Designing a nanobody against a LytTR family regulator

The target is a LytTR family transcriptional regulator from Bacillota, possibly a single domain of it, with this sequence: MSCDDIVYFEKKGRQAVIHTISENFKANMTTEEIWKQLDDKVFAHIHVSYIINLGHIRAIDGDEVVMDNEERLLIARSHKQNLKEKHMEFVRRMV

The binder is a nanobody (VHH) that starts as: QVQLVESGGGSVQAGGSLRLSCAASGNISNIFRMGWFRQGPGKEREGVASILLRIGRTYYTDSVKGRFTISQDNAKNTIYLQMNSLKPEDTAMYFCAGYEYPYWFSSSSDEPDYWGRGTQVTVSS

A model of the two together, with the target as the first chain:
Amino acid sequence: MSCDDIVYFEKKGRQAVIHTISENFKANMTTEEIWKQLDDKVFAHIHVSYIINLGHIRAIDGDEVVMDNEERLLIARSHKQNLKEKHMEFVRRMV
Amino acid sequence: QVQLVESGGGSVQAGGSLRLSCAASGNISNIFRMGWFRQGPGKEREGVASILLRIGRTYYTDSVKGRFTISQDNAKNTIYLQMNSLKPEDTAMYFCAGYEYPYWFSSSSDEPDYWGRGTQVTVSS
């Protein structure tokens, strides 16, 4: 499984669901444990339940982010500014 | 294990166009991003454009937006840089770069894993 395929991680109790472009996987890890291994210049929390790959953002539409797998995910109010800042920094780093 | 070969450089008058190509070969299955850098006389190397190969999303430095277009041909494992409306300040050695997984670890470097040898672009007034 390549990192480019990962669209986002979803909290599922003490497990996480790894959402990819093609298929989803369960991990016997919490999203908190996964977060510690992720590059925080590439991934961001947008909700207590969601850690997204900034490279897979198709659009930010009001209180939702549209991901490359066509899913719409809610951006919690407390995460909106941080997401905008991290996404802007991500885009700048990609050049 | 990965080889990047640029072509398409040359001399052109200001206002002209050039298209650069970068063919990737070898053990390329783990290359997730490719891009173009350039280094002008007496300057540090700077990023120009990049593309996420799986989804086709592109990124550009501000000075080339609207003039340069990065693209890919997946069948040929090749990326291109179409450079239009060229200016003397675009004169530089242009380098192809490739990035390997796993970039998602917190300690991953932002530096490309693979570099081509470069192709010279000279824009005269």

The site takes in the target's N-terminal stretch, including acidic Asp4 and Asp5, the region around Asp39, a patch formed by Ile21, Gly55, His56 and Asp68, and the C-terminal helix bearing Met94. Numbering runs sequentially along each chain and follows no antibody scheme. All structures and outcomes here come from computation rather than measurement. Each candidate is built on, and compared with, the best design so far, called the incumbent.

The first candidate combines R57Y and Y103R, which together are predicted to strongly disfavor binding. In the starting design, binder Arg57 forms a salt bridge with target Asp68 and hydrogen bonds to the backbone of target Gly55, while binder Tyr103 rests against target Val42. The variant cannot be placed reliably, so losing the charge pair is only one possible cause.

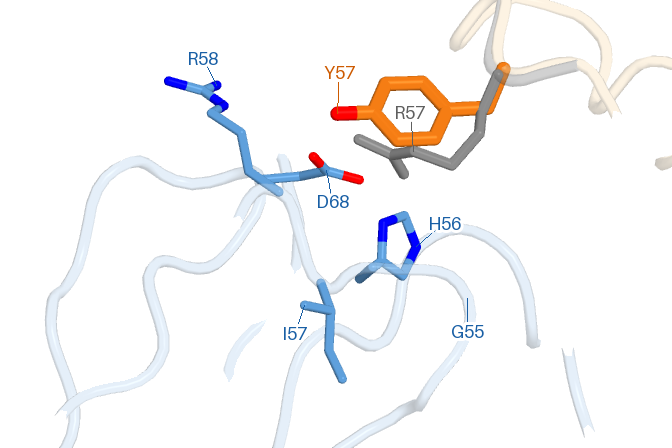
R57Y laid onto the earlier pose, with the old side chain gray, the new one orange and target residues, including Gly55 and Asp68, blue. In every panel, a dashed line is a polar contact in that particular model; the text follows the consensus of the predictions, so the two can differ.

One would expect the Y101F variant to bind about as tightly as the incumbent, which stays. Binder Tyr101 hydrogen bonds to the target's Ser2 and Asp4 backbone and lies against its Cys3 and Asp4. Phenylalanine keeps no consistent contact, suggesting that the tyrosine brings little net benefit.

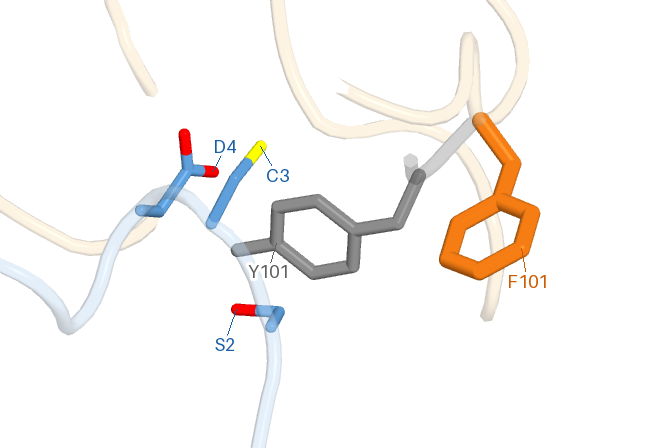
Y101F beside target Ser2, Cys3 and Asp4.

Judged against the incumbent, Y59R with S108V confers greatly diminished predicted binding. Binder Tyr59 sits against target Phe90, Val91 and Met94, whereas binder Ser108 only grazes target Asp39 and Lys41. Arginine would seem ill suited to that hydrophobic helix face, but no dependable pose emerges and the substitutions cannot be separated.

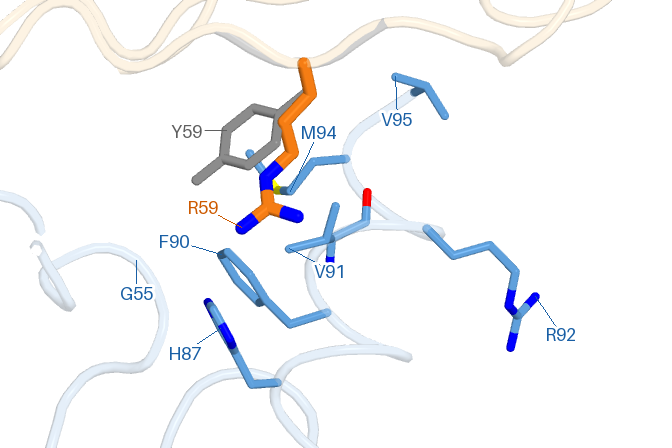
Y59R laid onto the earlier pose, near target Phe90, Val91 and Met94.

After Y101S, modelled binding improves, and this candidate becomes the incumbent. Serine gives up the ring's packing but hydrogen bonds to target Ser2 and Asp4. Elsewhere, binder Arg33 gains a hydrogen bond to the backbone of target Met94, and binder Ile55 and Trp104 reach target Asp68 and Phe9, respectively. A small polar residue may let the surrounding loops settle more closely.

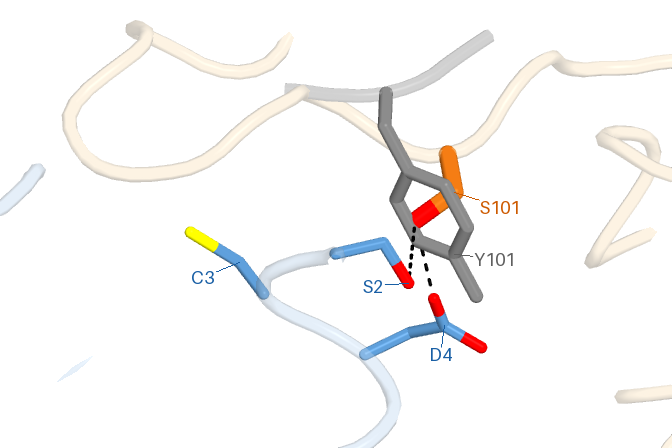
Y101S with target Ser2, Cys3 and Asp4.

Following S108N, the complex is predicted to be about equally stable, so serine is retained. Both residues hydrogen bond to target Asp39 through backbone and side chain. Asparagine adds some packing there, while binder Ile55 loses touch with target Asp68.

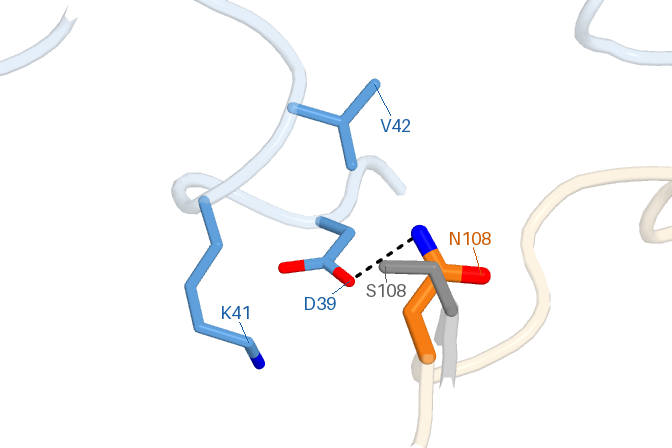
S108N near target Asp39, Lys41 and Val42.

I55Y, in CDR2, is predicted to strongly favor binding and is carried forward. Like isoleucine, tyrosine lies against target His56 and Asp68, but its broad, flat ring probably covers them better. Among other shifts, binder Leu52 now meets target Gly55, and binder Trp104 gains a backbone hydrogen bond with target Met1.

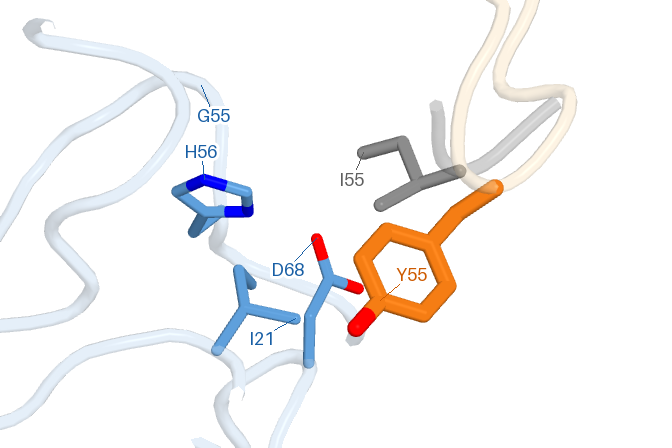
I55Y among target Ile21, Gly55, His56 and Asp68.

The S101D variant is expected to bind far more weakly than the new incumbent. Binder Ser101 hydrogen bonds to the target's Ser2 and Asp4 backbone. Aspartate loses these bonds and brings a negative charge close to that same Asp4, making repulsion a likely explanation.

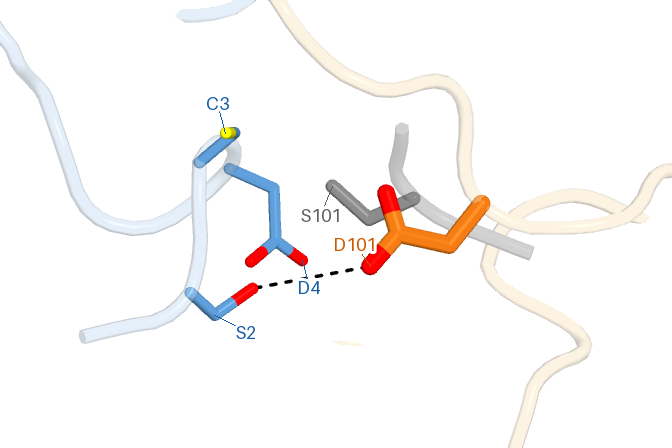
S101D beside target Ser2, Cys3 and Asp4.

Relative to the incumbent, P102V confers much poorer computed binding. Valine preserves proline's packing and backbone hydrogen bond with target Cys3, so the local contacts do not explain the drop. Proline's rigidity may organize the wider interface, since binder Ser101 loses its bond to target Ser2 and binder Arg54 its salt bridge to target Asp4.

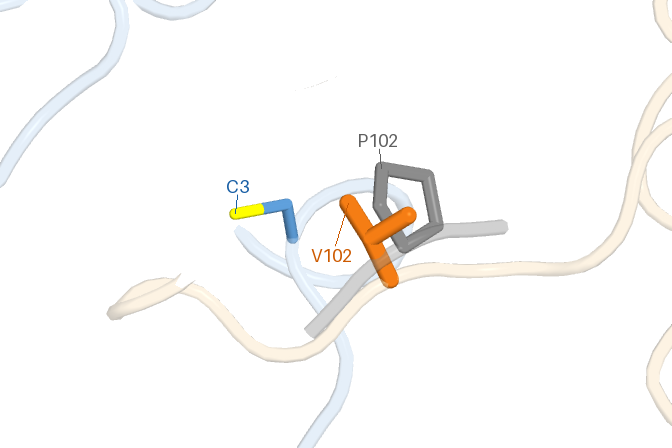
P102V next to target Cys3.

With P102L, predicted binding deteriorates sharply. Leucine merely brushes target Cys3 and Asp4, without proline's backbone bond, and binder Arg54 again loses its bridge to target Asp4. Hydrophobic bulk appears unable to replace the proline ring.

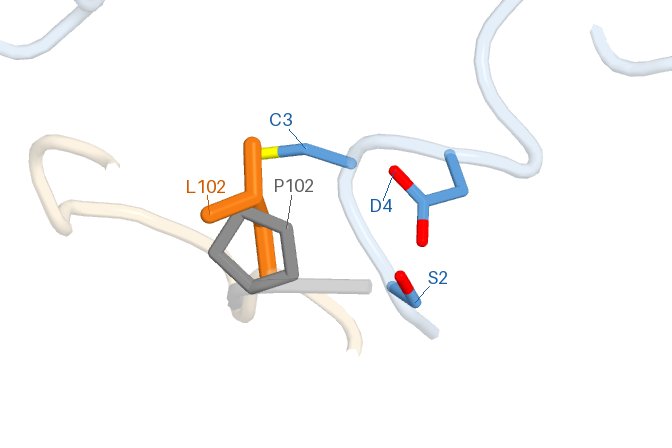
P102L near target Ser2, Cys3 and Asp4.

Following Y55S and W104Y, the modelled complex is far less stable. Serine gives up the tyrosine's packing against target His56 and Asp68. Binder Trp104 nestles among target Met1, Cys3, Ile6, Phe9 and Leu38, whereas its replacement scarcely reaches Cys3, and binder Phe105 takes over part of that surface. Either loss could be responsible.

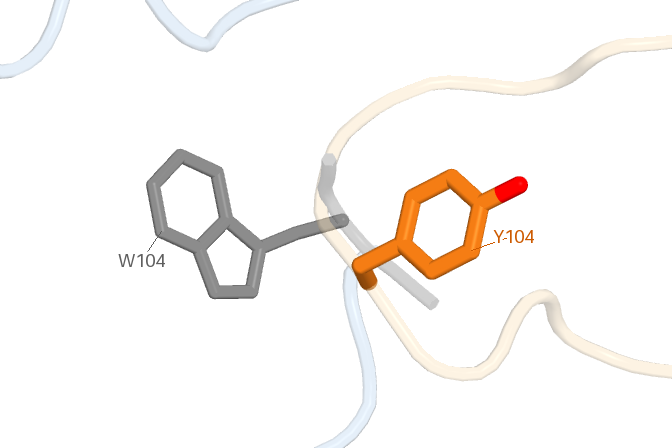
W104Y, with the old binder laid onto the new pose and no target residue near enough to draw.

Y55I together with Y103E is predicted to heavily disfavor binding. Isoleucine keeps contact with target Asp68 but not His56, while binder position 103 hardly engages the target as either residue. Because I55Y alone brings a large gain, its reversal is the likelier cause.

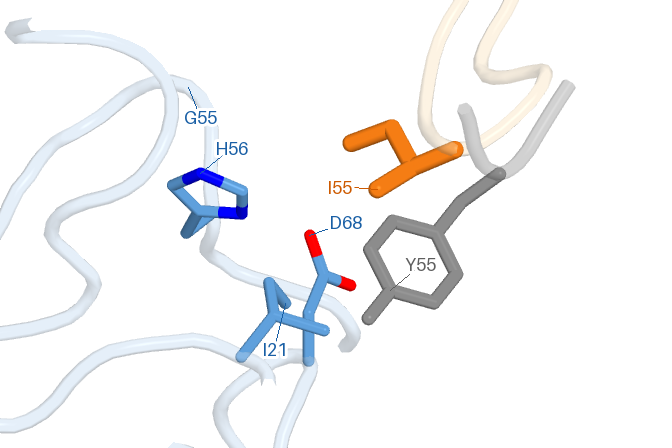
Y55I with target Ile21, Gly55, His56 and Asp68.

One would expect the Y55N variant to bind much more weakly than the incumbent. Asparagine hydrogen bonds to the target's Asp68 and Gly55 backbone, but the ring's packing disappears, as does the backbone bond between binder Trp104 and target Met1. Surface coverage seems to matter more here than added hydrogen bonds.

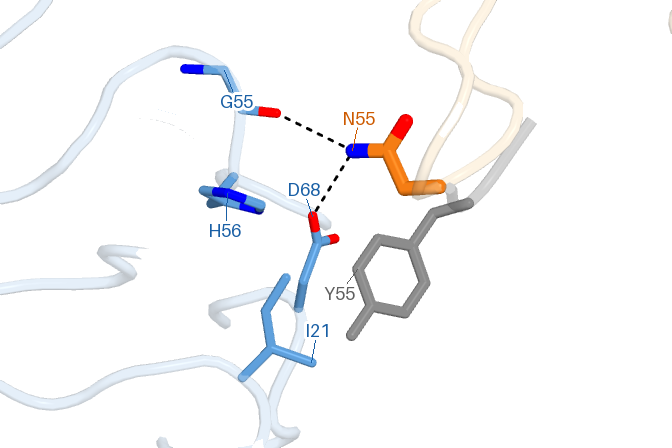
Y55N among target Ile21, Gly55, His56 and Asp68.

Set against the incumbent, S50G with P102A confers severely reduced predicted binding. Glycine lacks the hydroxyl through which binder Ser50 bonds to the backbone of target Met94, and alanine loses proline's hold on target Cys3. The result agrees with the other proline replacements, although each substitution's share is unknown.

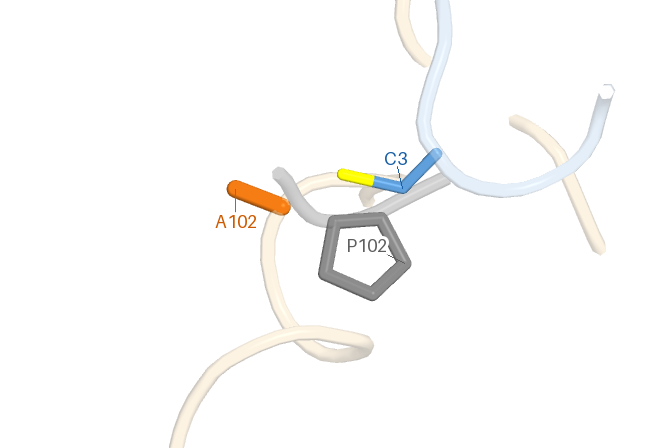
P102A next to target Cys3.

After Y55F and Y103E, computed binding improves, and both pass into the incumbent. Phenylalanine keeps the packing against target His56 and Asp68 and extends it to Ile21. Binder Glu103 hydrogen bonds to the backbone of target Met1, which the tyrosine it replaces only skims. Either new contact might help, as neither substitution is tested alone on this background.

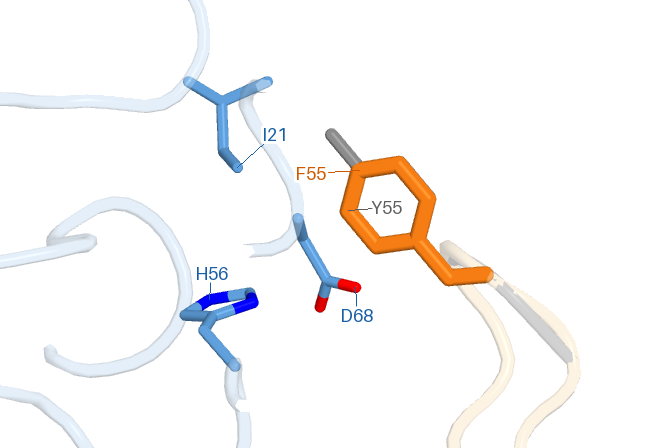
Y55F beside target Ile21, His56 and Asp68.

Following F55G, the complex is predicted to be less stable. Removing the ring leaves target Ile21 and His56 without this partner and Asp68 only faintly touched. Binder Arg57 gains packing against target His56 and Ile57, which may cushion the loss.

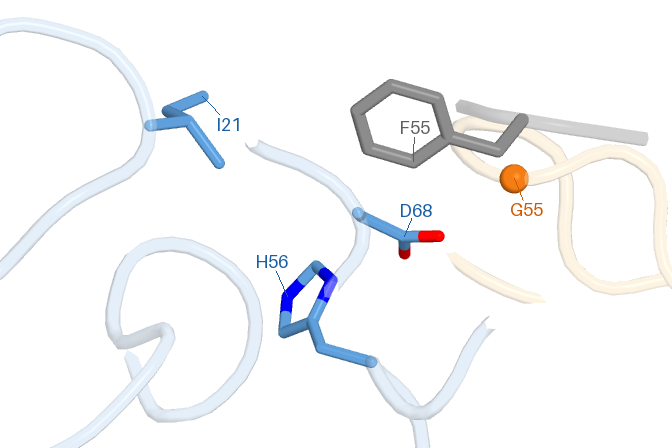
F55G with target Ile21, His56 and Asp68.

F32K combined with F55R strongly disfavors binding in the model. Binder Phe32 rests on target Asp4, but lysine finds no lasting partner despite its complementary charge. Binder Arg55 hydrogen bonds to target His56 and pairs with target Asp68, yet no longer covers target Ile21, and binder Arg54 loses its bridge to target Asp4. The drop cannot be assigned to either substitution alone.

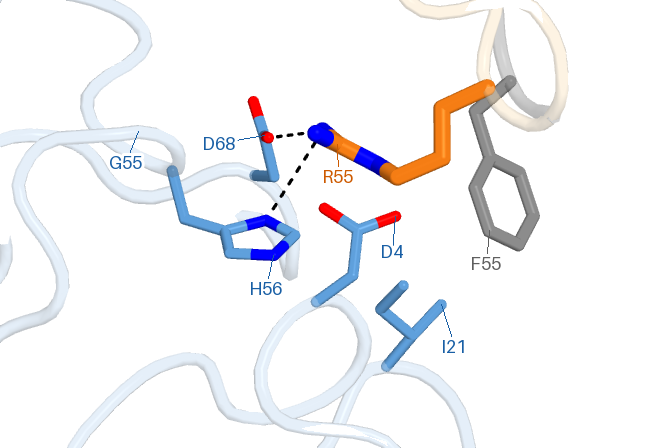
F55R, with the old binder laid onto the new pose, near target Ile21, His56 and Asp68.

The R54Y variant is expected to bind far more weakly than the incumbent. Tyrosine retains arginine's contact with target Ile21 but cannot form its salt bridges to target Asp4 and Asp5, which points to the positive charge as the important feature.

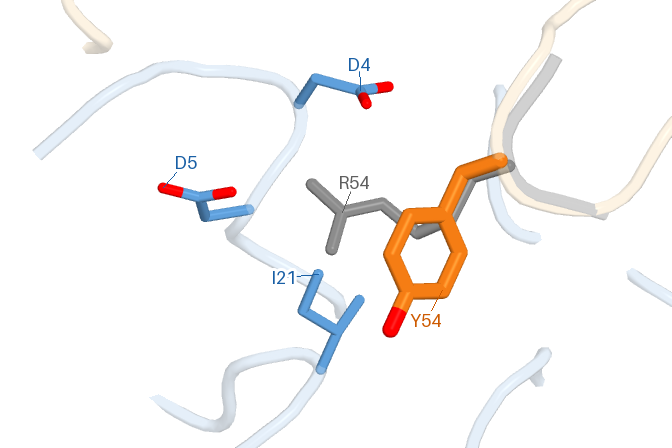
R54Y beside target Asp4, Asp5 and Ile21.

The best design overall carries I55F, Y101S and Y103E. It has a confidently modelled interface and is predicted to bind far better than the starting nanobody. Its sequence is: QVQLVESGGGSVQAGGSLRLSCAASGNISNIFRMGWFRQGPGKEREGVASILLRFGRTYYTDSVKGRFTISQDNAKNTIYLQMNSLKPEDTAMYFCAGYESPEWFSSSSDEPDYWGRGTQVTVSS

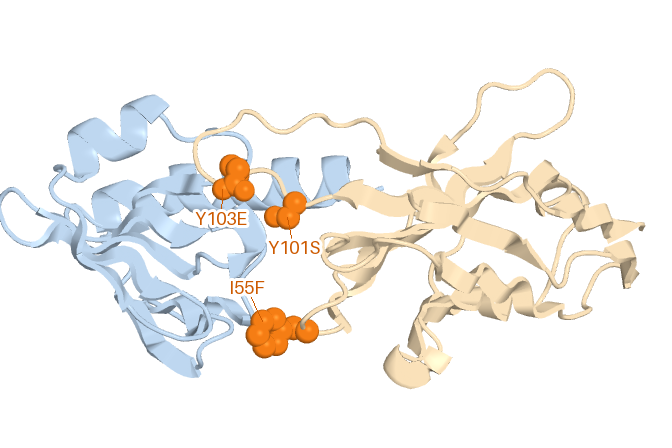
The whole final complex, with the target pale blue, the binder pale orange and side chains that differ from the start as orange spheres.

The predictions favor a binder whose CDR2 offers an aromatic ring at position 55 to the target's Ile21, His56 and Asp68 patch, and arginine at 54 to the target's Asp4 and Asp5. In CDR3, along the target's N-terminus, they favor small, neutral serine at 101 and proline at 102. Glutamate is accommodated at 103, and serine or asparagine serves at 108. Binder Phe32, Ser50, Arg57, Tyr59 and Trp104 also look worth keeping, although that evidence comes only from paired substitutions. The predictions argue against a negative charge at binder position 101, replacing the proline, removing the charge at 54, or trading the ring at 55 for a smaller side chain, even one that adds hydrogen bonds.